Researcher: The target is a Hahella protein annotated as "polyketide synthase modules and related protein", possibly just one domain of it: MKLEKEYIVSFILDRASELTKTSREQLIGDTALASIGVDSLYAVLICGRLEDHFGIEIEPILMFEHRTANEVADALLKMAQPV

The starting binder is a nanobody: QVQLQESGGGLVQAGGSLRLSCAASGSIAGAKAAGWYRQAPGKEREFVAGIFINGSTLYADSVKGRFTISRDNAKNTVYLQMNSLKPEDTAVYYCAVAERPVTLNIRKMGDNMDYWGQGTQVTVSS

Backbone model:
């Protein structure tokens, strides 16, 4: 399986749905995570789940610098681009 | 402490195929990532391919579509299938394994690798 944006986005939204008790169907990649109740604690928890599941190092500030799952996934994949 | 030993290198004509194996001396089932790097004479070591604990893979642009990384946790082995080989693929190939999460930054990912093999030579003749 190739590391892909859609997989990362879906993982983030699933975790956000679980933490905030928001219906998963209401969430899309451009949903503002703060607007559904993802605070700083939840963002750190989602970051930890991403690290554990993917085996990748993620700085929690990444979750704070971006408003949506799409933006987080884009930032992660940009780190993987060759120079 | 885990020791890694590569095998499967050799001389091959352009367009040919090779399969590299990296045998680990202990369990790598919990390893966060494994990867292949290569170094040609006079050049810096570069990333070739990586596989993460969840099975996701990442490839250097120069090898996408031609190389496939895989791992067999039951055999404690990491593989690199190399097809459509080019003279530019000539290098010493190293496998590496990380027990801790790795950065997605390809330039820095090698710094997160905990174990390295001794390397195997791949030579692609024109």
């Amino acid at each position: 399986m190739k590391l892909e944006k859609e997989y990362i986005v879906s993982f983030i939204l699933d975790r956000a749905s679980e933490l905030t008790k928001t219906s998963r169907e209401q969430l899309i990649g451009d949903t503002a995570l703060a607007s559904i109740g993802v605070d700083s604690l939840y963002a750190v928890l989602i970051c930890g789940r991403l690290e554990d599941h993917f085996g990748i190092e993620i700085e929690p500030i990444l979750m704070f610098e971006h408003r949506t799952a799409n933006e987080v996934a884009d930032a992660l994949l940009k780190m993987a681009q060759p120079v | 402490q885990v020791q890694l030993q590569e095998s499967g290198g050799g001389l091959v004509q352009a367009g040919g195929s090779l399969r590299l194996s990296c045998a680990a001396s202990g369990s790598i089932a919990g390893a966060k990532a494994a990867g292949w790097y290569r170094q040609a004479p006079g050049k810096e070591r570069e990333f070739v391919a990586g596989i993460f604990i969840n099975g996701s893979t990442l490839y250097a642009d120069s090898v996408k579509g031609r190389f496939t990384i895989s791992r067999d946790n039951a055999k404690n082995t990491v593989y690199l299938q190399m097809n459509s080989l080019k003279p530019e693929d000539t290098a010493v190939y190293y496998c590496a394994v990380a027990e801790r999460p790795v950065t997605l930054n390809i330039r820095k990912m090698g710094d997160n690798m905990d174990y390295w093999g001794q390397g195997t030579q791949v030579t692609v003749s024109s």

How does it sit?

Modeller: All structures and binding effects here are computed predictions, not measurements. Numbering runs sequentially along each chain, not by an antibody scheme. The binder's CDR2 and CDR3 loops lie across target Leu3, Phe54, Ile56, Leu76 and Ala80. Binder Thr57 makes backbone hydrogen bonds with target Met1 and Leu3, and binder Val102 with target Gly55 and Glu57. Each variant is compared with the parent, the best design so far.

Researcher: Binder Pro101, in CDR3, rests against target Ile56 and Glu57. What does P101V do?

Modeller: It gives a large predicted loss, with no reliable placement on the target. Proline's ring may hold the loop in shape for the neighbouring backbone bonds.

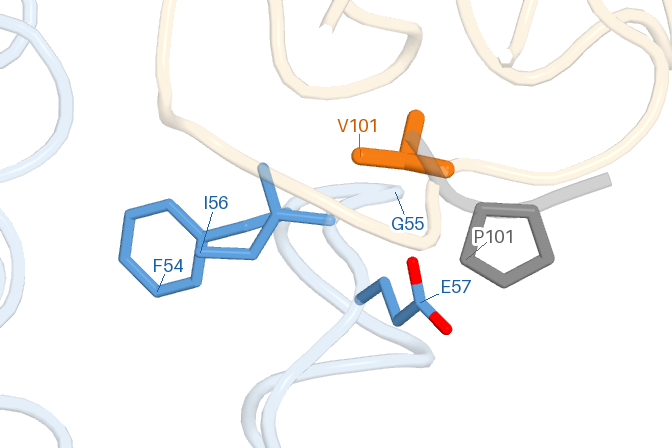
P101V is overlaid on the parent's pose near target Ile56 and Glu57, with the old side chain gray, the new one orange and target residues blue. Only one of the repeated predictions is pictured each time, with dashes for its possible hydrogen bonds; the discussion ignores those that don't recur across predictions.

Researcher: What about T57I+P101H+T103M? Thr57 bonds to the target's first residues, Pro101 meets target Ile56 and Glu57, and CDR3's Thr103 grazes target Glu57 and Met79.

Modeller: The predicted loss is large, and the pose is uncertain. Removing the proline could again be responsible, but the edits cannot be separated.

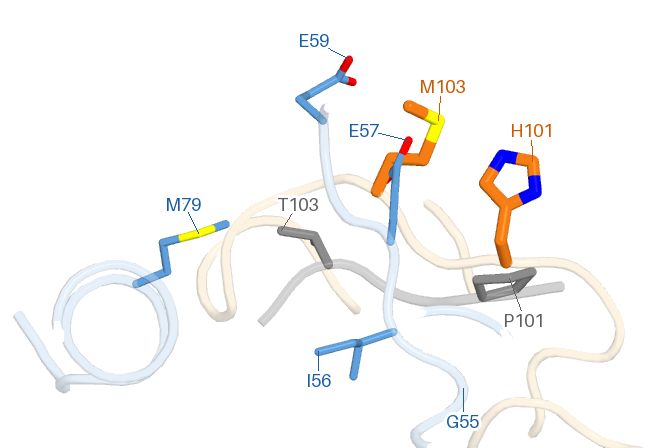
P101H and T103M are overlaid on the parent's pose near target Ile56, Glu57 and Met79.

Researcher: P101H+L104Y+R107V pairs that proline edit with two more in CDR3. Leu104 touches target Leu3, Ile56 and Leu76, and Arg107 touches target Val83.

Modeller: Another large predicted loss, without a dependable pose. Besides the missing proline, tyrosine may be too bulky for the leucine's site.

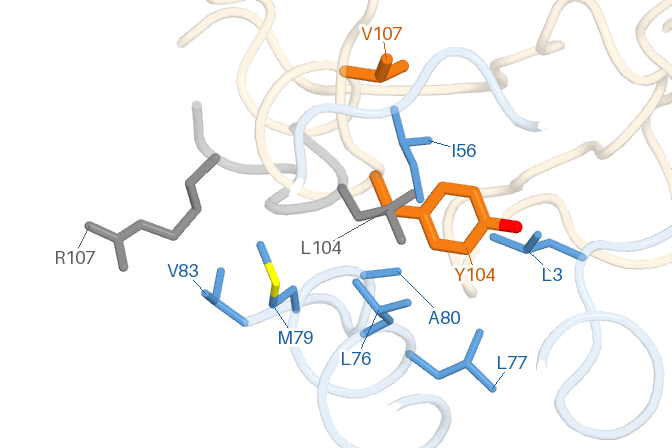
L104Y and R107V are overlaid on the parent's pose near target Leu3, Leu76 and Val83.

Researcher: And T57Q+T103Q+L104I? That replaces the backbone-bonded Thr57, the lightly touching Thr103, and Leu104 at the target's hydrophobic patch.

Modeller: This brings a large predicted gain and becomes the parent. Gln57 keeps the backbone bonds and also lies against target Met1. Ile104 meets target Ile56, Met79 and Ala80, while Gln103 has no lasting contact. Binder Ile53, Tyr59 and Asn105 pick up target Phe54, Lys2 and Pro82 respectively, as binder Ile106 and Arg107 loosen from target Ala80 and Val83. The broader CDR2 contact may help, though this variant cannot credit any one edit.

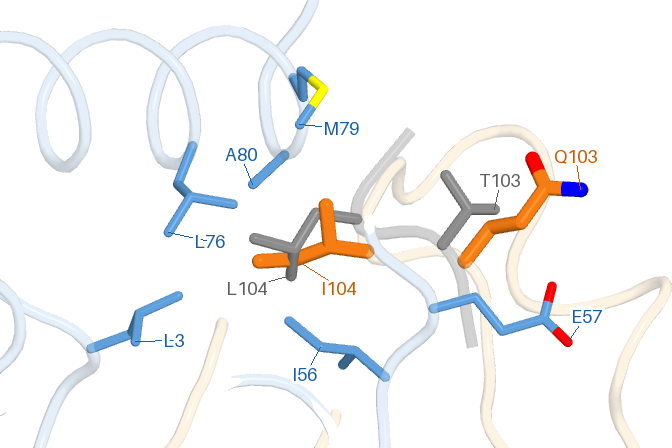
L104I and T103Q are shown with target Ile56, Glu57, Met79 and Ala80.

Researcher: In CDR1, Lys32 leans on target Gly55. How does K32P fare?

Modeller: The model cannot place it confidently, and the predicted loss is large. Proline lacks lysine's reach and may distort the loop.

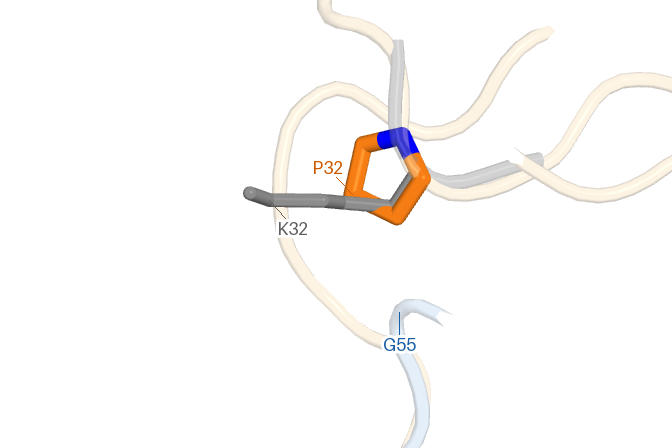
K32P is overlaid on the parent's pose beside target Gly55.

Researcher: Binder Arg107 now just brushes target Pro82. What happens with R107A?

Modeller: A large predicted loss follows. Ala107 grazes target Val83, and binder Asn105 leaves target Pro82. Binder Ile106 trades its backbone bond to target Ala80 for simple contact. Arginine seems to support this stretch of CDR3 despite touching little itself.

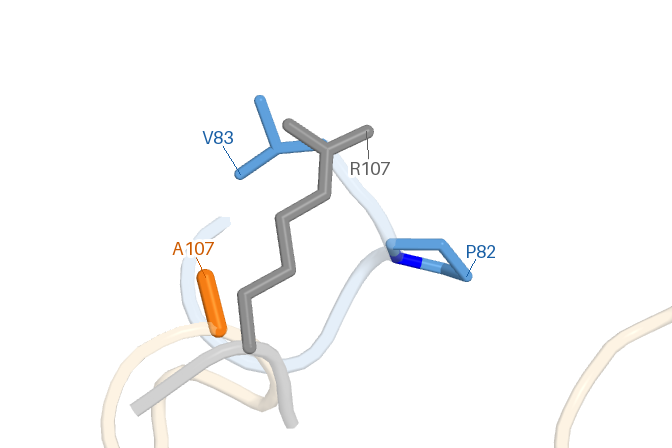
R107A is shown with target Pro82 and Val83.

Researcher: Take G55A+S56R+I104K. In CDR2, binder Gly55 skims target Met1, and Ser56 contacts target Leu3 and Phe54. Ile104 sits on target Ile56, Met79 and Ala80.

Modeller: Together they give a large predicted loss and no trustworthy pose. Two long, charged side chains against hydrophobic surface are a plausible cause.

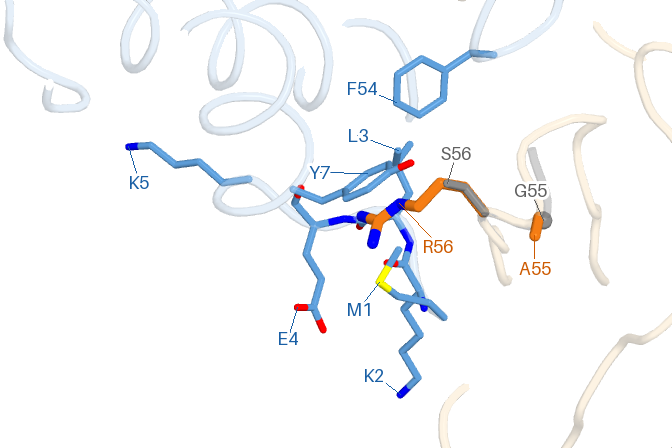
S56R and G55A are overlaid on the parent's pose near target Met1, Leu3 and Phe54.

Researcher: Binder Val102 pairs its backbone with target Gly55 and Glu57. What of V102T?

Modeller: The predicted loss is large, with no settled pose. Threonine has nearly valine's shape but swaps a methyl for a hydroxyl, so a nonpolar side chain probably matters here.

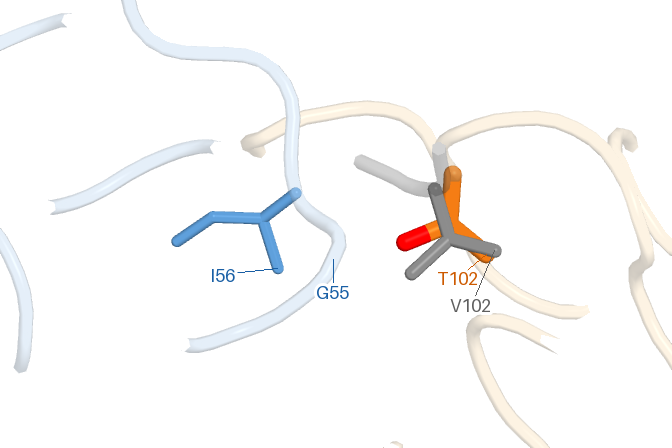
V102T is overlaid on the parent's pose near target Gly55 and Ile56.

Researcher: How about I104V, where isoleucine touches target Ile56, Met79 and Ala80?

Modeller: That is a large predicted loss. Valine touches the same three residues, so the contacts don't explain it. With one carbon fewer, it may fill the space less well.

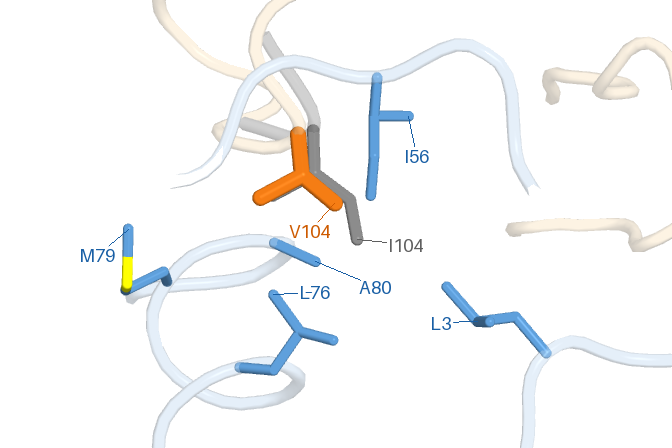
I104V is shown with target Ile56, Met79 and Ala80.

Researcher: Binder Gly55 has only a glancing contact with target Met1. What does G55E give?

Modeller: A plain predicted loss. The glancing contact remains, leaving no obvious explanation at the interface. The CDR2 turn may prefer glycine's backbone freedom.

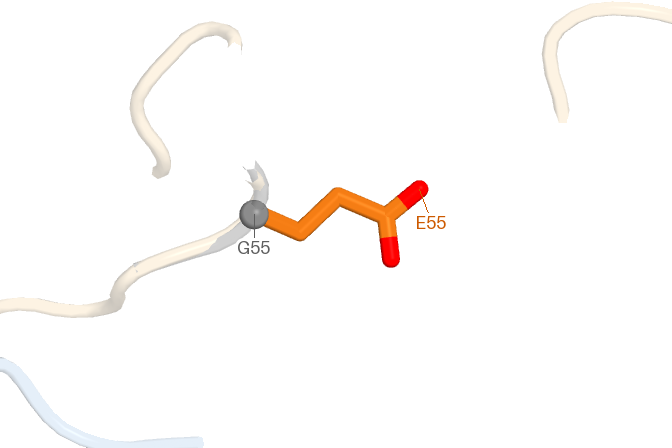
G55E is shown with no target residue close enough to draw.

Researcher: Consider K32F+I53T+S56T. Lys32 touches target Gly55, Ile53 touches target Phe54, and Ser56 touches target Leu3 and Phe54.

Modeller: No reliable pose emerges, and the predicted loss is large. Reduced hydrophobic contact at binder position 53 or crowding at the other two could each contribute.

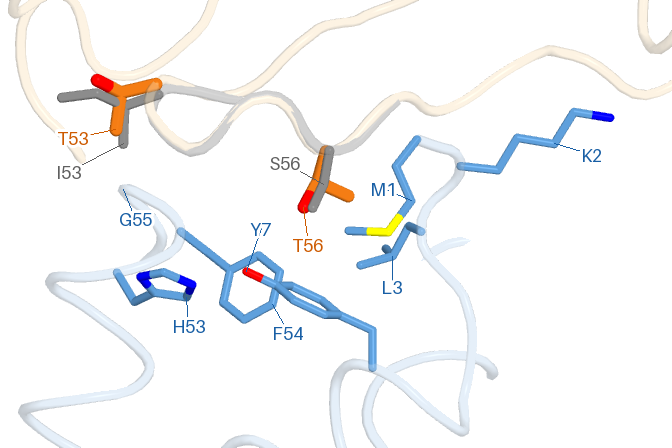
S56T and I53T are overlaid on the parent's pose near target Leu3, His53 and Phe54.

Researcher: I104L restores the starting residue where isoleucine meets target Ile56, Met79 and Ala80. How does it compare?

Modeller: It yields a plain predicted gain and is the new parent. Leu104 keeps target Ile56 and Ala80, exchanges Met79 for Leu76, and adds a backbone hydrogen bond with Ala80. Binder Arg107 gains a bond to the backbone of target Pro82. Leucine branches farther from the backbone, which may seat it better against the helix. The earlier gain thus probably came despite the isoleucine.

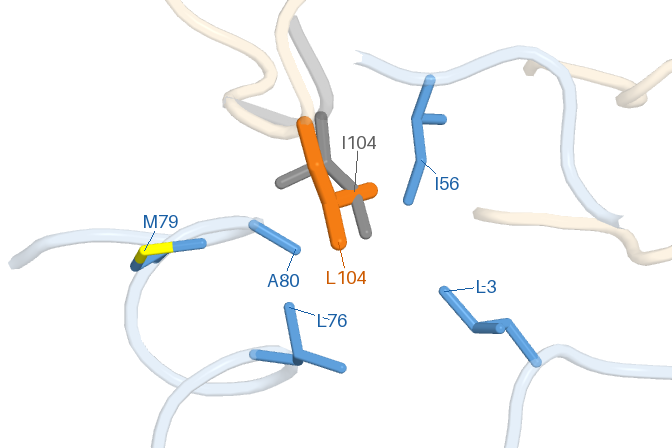
I104L is shown with target Ile56, Leu76, Met79 and Ala80.

Researcher: What about G55K+V102S+L104Q? Binder Gly55 skims target Met1, Val102 bonds with target Gly55 and Glu57, and Leu104 contacts target Ile56, Leu76 and Ala80.

Modeller: They add up to a large predicted loss, with the pose unresolved. Making both hydrophobic CDR3 residues polar is a likely cause, though the glycine edit may contribute.

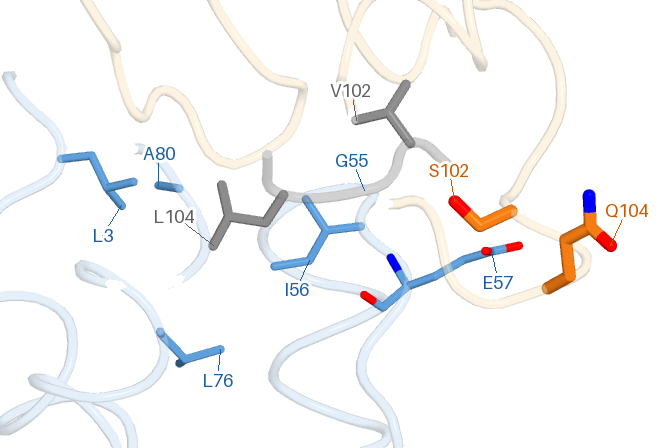
L104Q and V102S are overlaid on the parent's pose near target Ile56, Glu57 and Leu76.

Researcher: Binder Gln57 lies against target Met1 and makes backbone bonds with target Met1 and Leu3. What does Q57T do?

Modeller: Returning to threonine causes a large predicted loss. The backbone bonds survive, but the extra contact with Met1 goes, while binder Leu104 picks up target Leu3. This isolates glutamine's contribution, which probably comes from its longer side chain lying along the methionine.

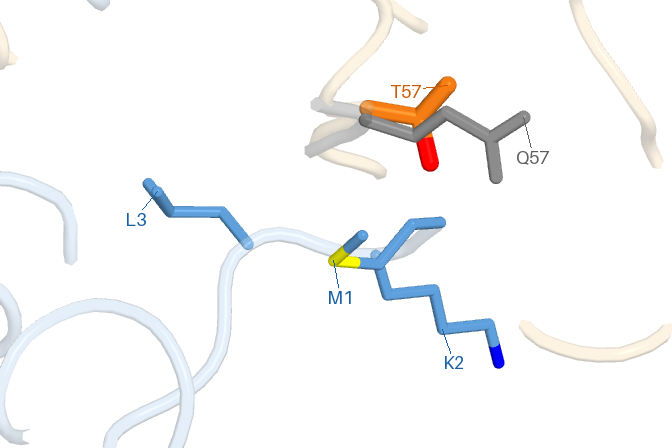
Q57T is shown with target Met1, Lys2 and Leu3.

Researcher: In CDR3, Ile106 has a backbone bond with target Ala80 and touches target Gln81. And I106P?

Modeller: The outcome is a large predicted loss. Pro106 touches Ala80, but neither it nor binder Leu104 bonds to that backbone. Binder Tyr59 loses its bond to target Gln81, and binder Asn105 leaves target Pro82. Proline has no amide hydrogen to donate and restricts the backbone, which plausibly unravels this network.

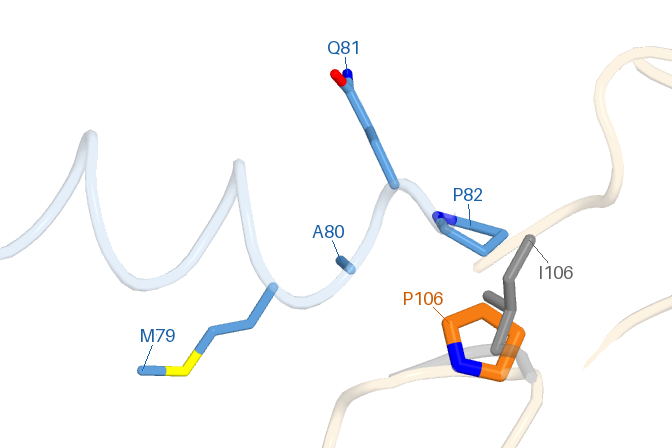
I106P is shown with target Ala80, Gln81 and Pro82.

Researcher: Take Y59R+L104R+I106L. Tyr59 touches target Lys2 and bonds with target Gln81, Leu104 occupies the hydrophobic patch, and Ile106 bonds with target Ala80.

Modeller: The predicted loss is large, and no convincing pose remains. Arginine seems ill suited both to that patch and to a spot beside a lysine, but neither edit is isolated.

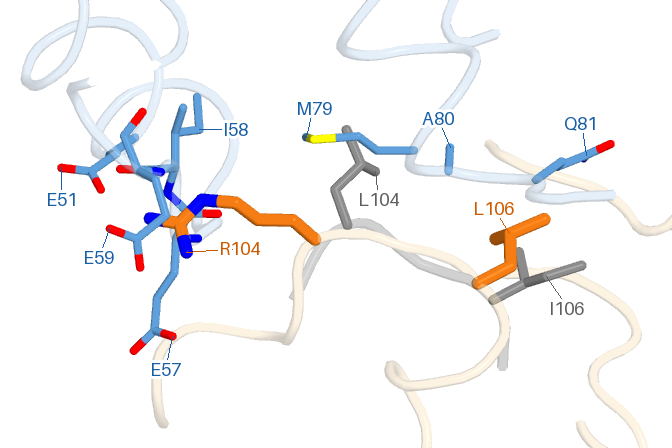
L104R and I106L are overlaid on the parent's pose near target Glu57, Met79 and Ala80.

Researcher: What of Q103T+R107A+N112S, all in CDR3? Gln103 grazes target Glu57, and Asn112 makes no regular contact. Arg107 rests on target Pro82 and bonds to the backbone there and at Val83.

Modeller: This gives a large predicted loss, and none of the new residues holds a contact. Binder Tyr59 loses its bond to target Gln81, Asn105 leaves target Pro82, and Ile106 touches target Ala80 without its bond. The resemblance to R107A alone points to the arginine, though the other edits may contribute.

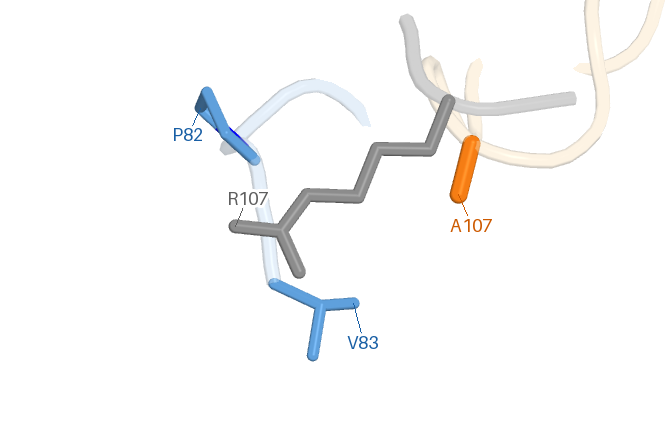
R107A is shown beside target Pro82 and Val83.

Researcher: F52Y+N54F+L58Q changes CDR2. Phe52 touches target Ile56, and Leu58 touches target Ala80. Asn54 hydrogen-bonds to target Tyr7 and His53 and lies against His53 and Phe54.

Modeller: It comes out as a large predicted loss with no credible pose. Phenylalanine cannot make asparagine's side-chain bonds, and the other edits add polarity at hydrophobic contacts. Any could be responsible.

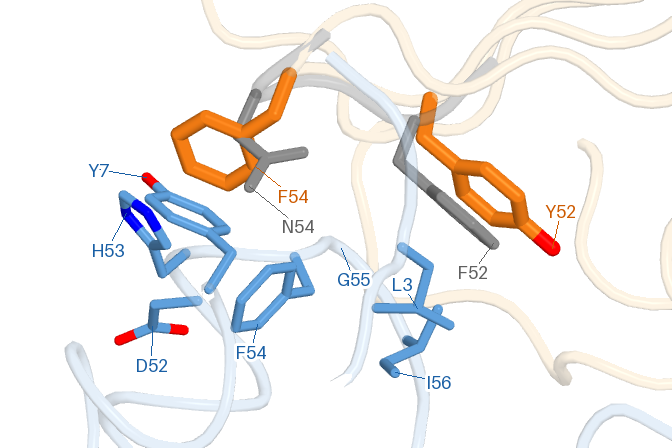
N54F and F52Y are overlaid on the parent's pose near target Tyr7, His53, Phe54 and Ile56.

Researcher: Which design is best overall?

Modeller: The one carrying T57Q+T103Q, with Leu104 restored. It shows a large predicted gain over the start, and its modelled interface is moderately confident: QVQLQESGGGLVQAGGSLRLSCAASGSIAGAKAAGWYRQAPGKEREFVAGIFINGSQLYADSVKGRFTISRDNAKNTVYLQMNSLKPEDTAVYYCAVAERPVQLNIRKMGDNMDYWGQGTQVTVSS

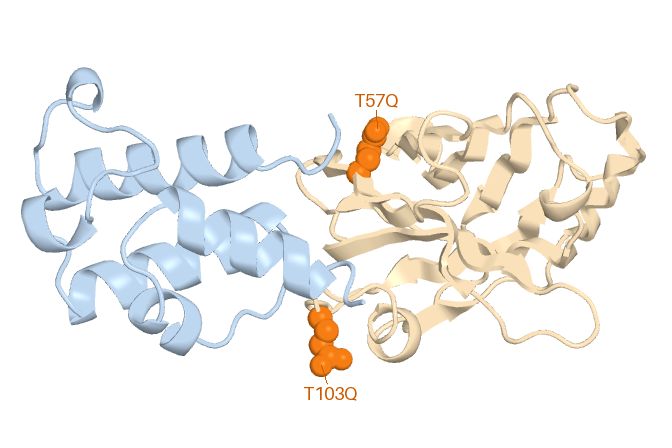
The final complex has the target in pale blue, the binder in pale orange and the side chains that differ from the start as orange spheres.

Researcher: What does this target want from a binder?

Modeller: The predictions favor hydrophobic contact framed by backbone hydrogen bonds. In the binder's CDR3, they favor leucine at 104 against target Ile56, Leu76 and Ala80, proline at 101, and nonpolar valine at 102 beside target Gly55 and Glu57. Position 106 needs a backbone able to bond with target Ala80, and Arg107 appears to steady the loop against the target's tail.

In CDR2, they favor long glutamine at 57 along target Met1 and flexible glycine at 55. Binder Phe52, Ile53 and Leu58 supply hydrophobic contact, and Asn54 bonds with target Tyr7 and His53, though none is examined alone. Gln103's own value is also unresolved.

The predictions argue against proline at binder positions 32 or 106, a hydroxyl at 102, and shorter side chains at 57, 104 or 107. Less certainly, since those edits come in groups, they disfavor charged, polar or bulky residues at 104.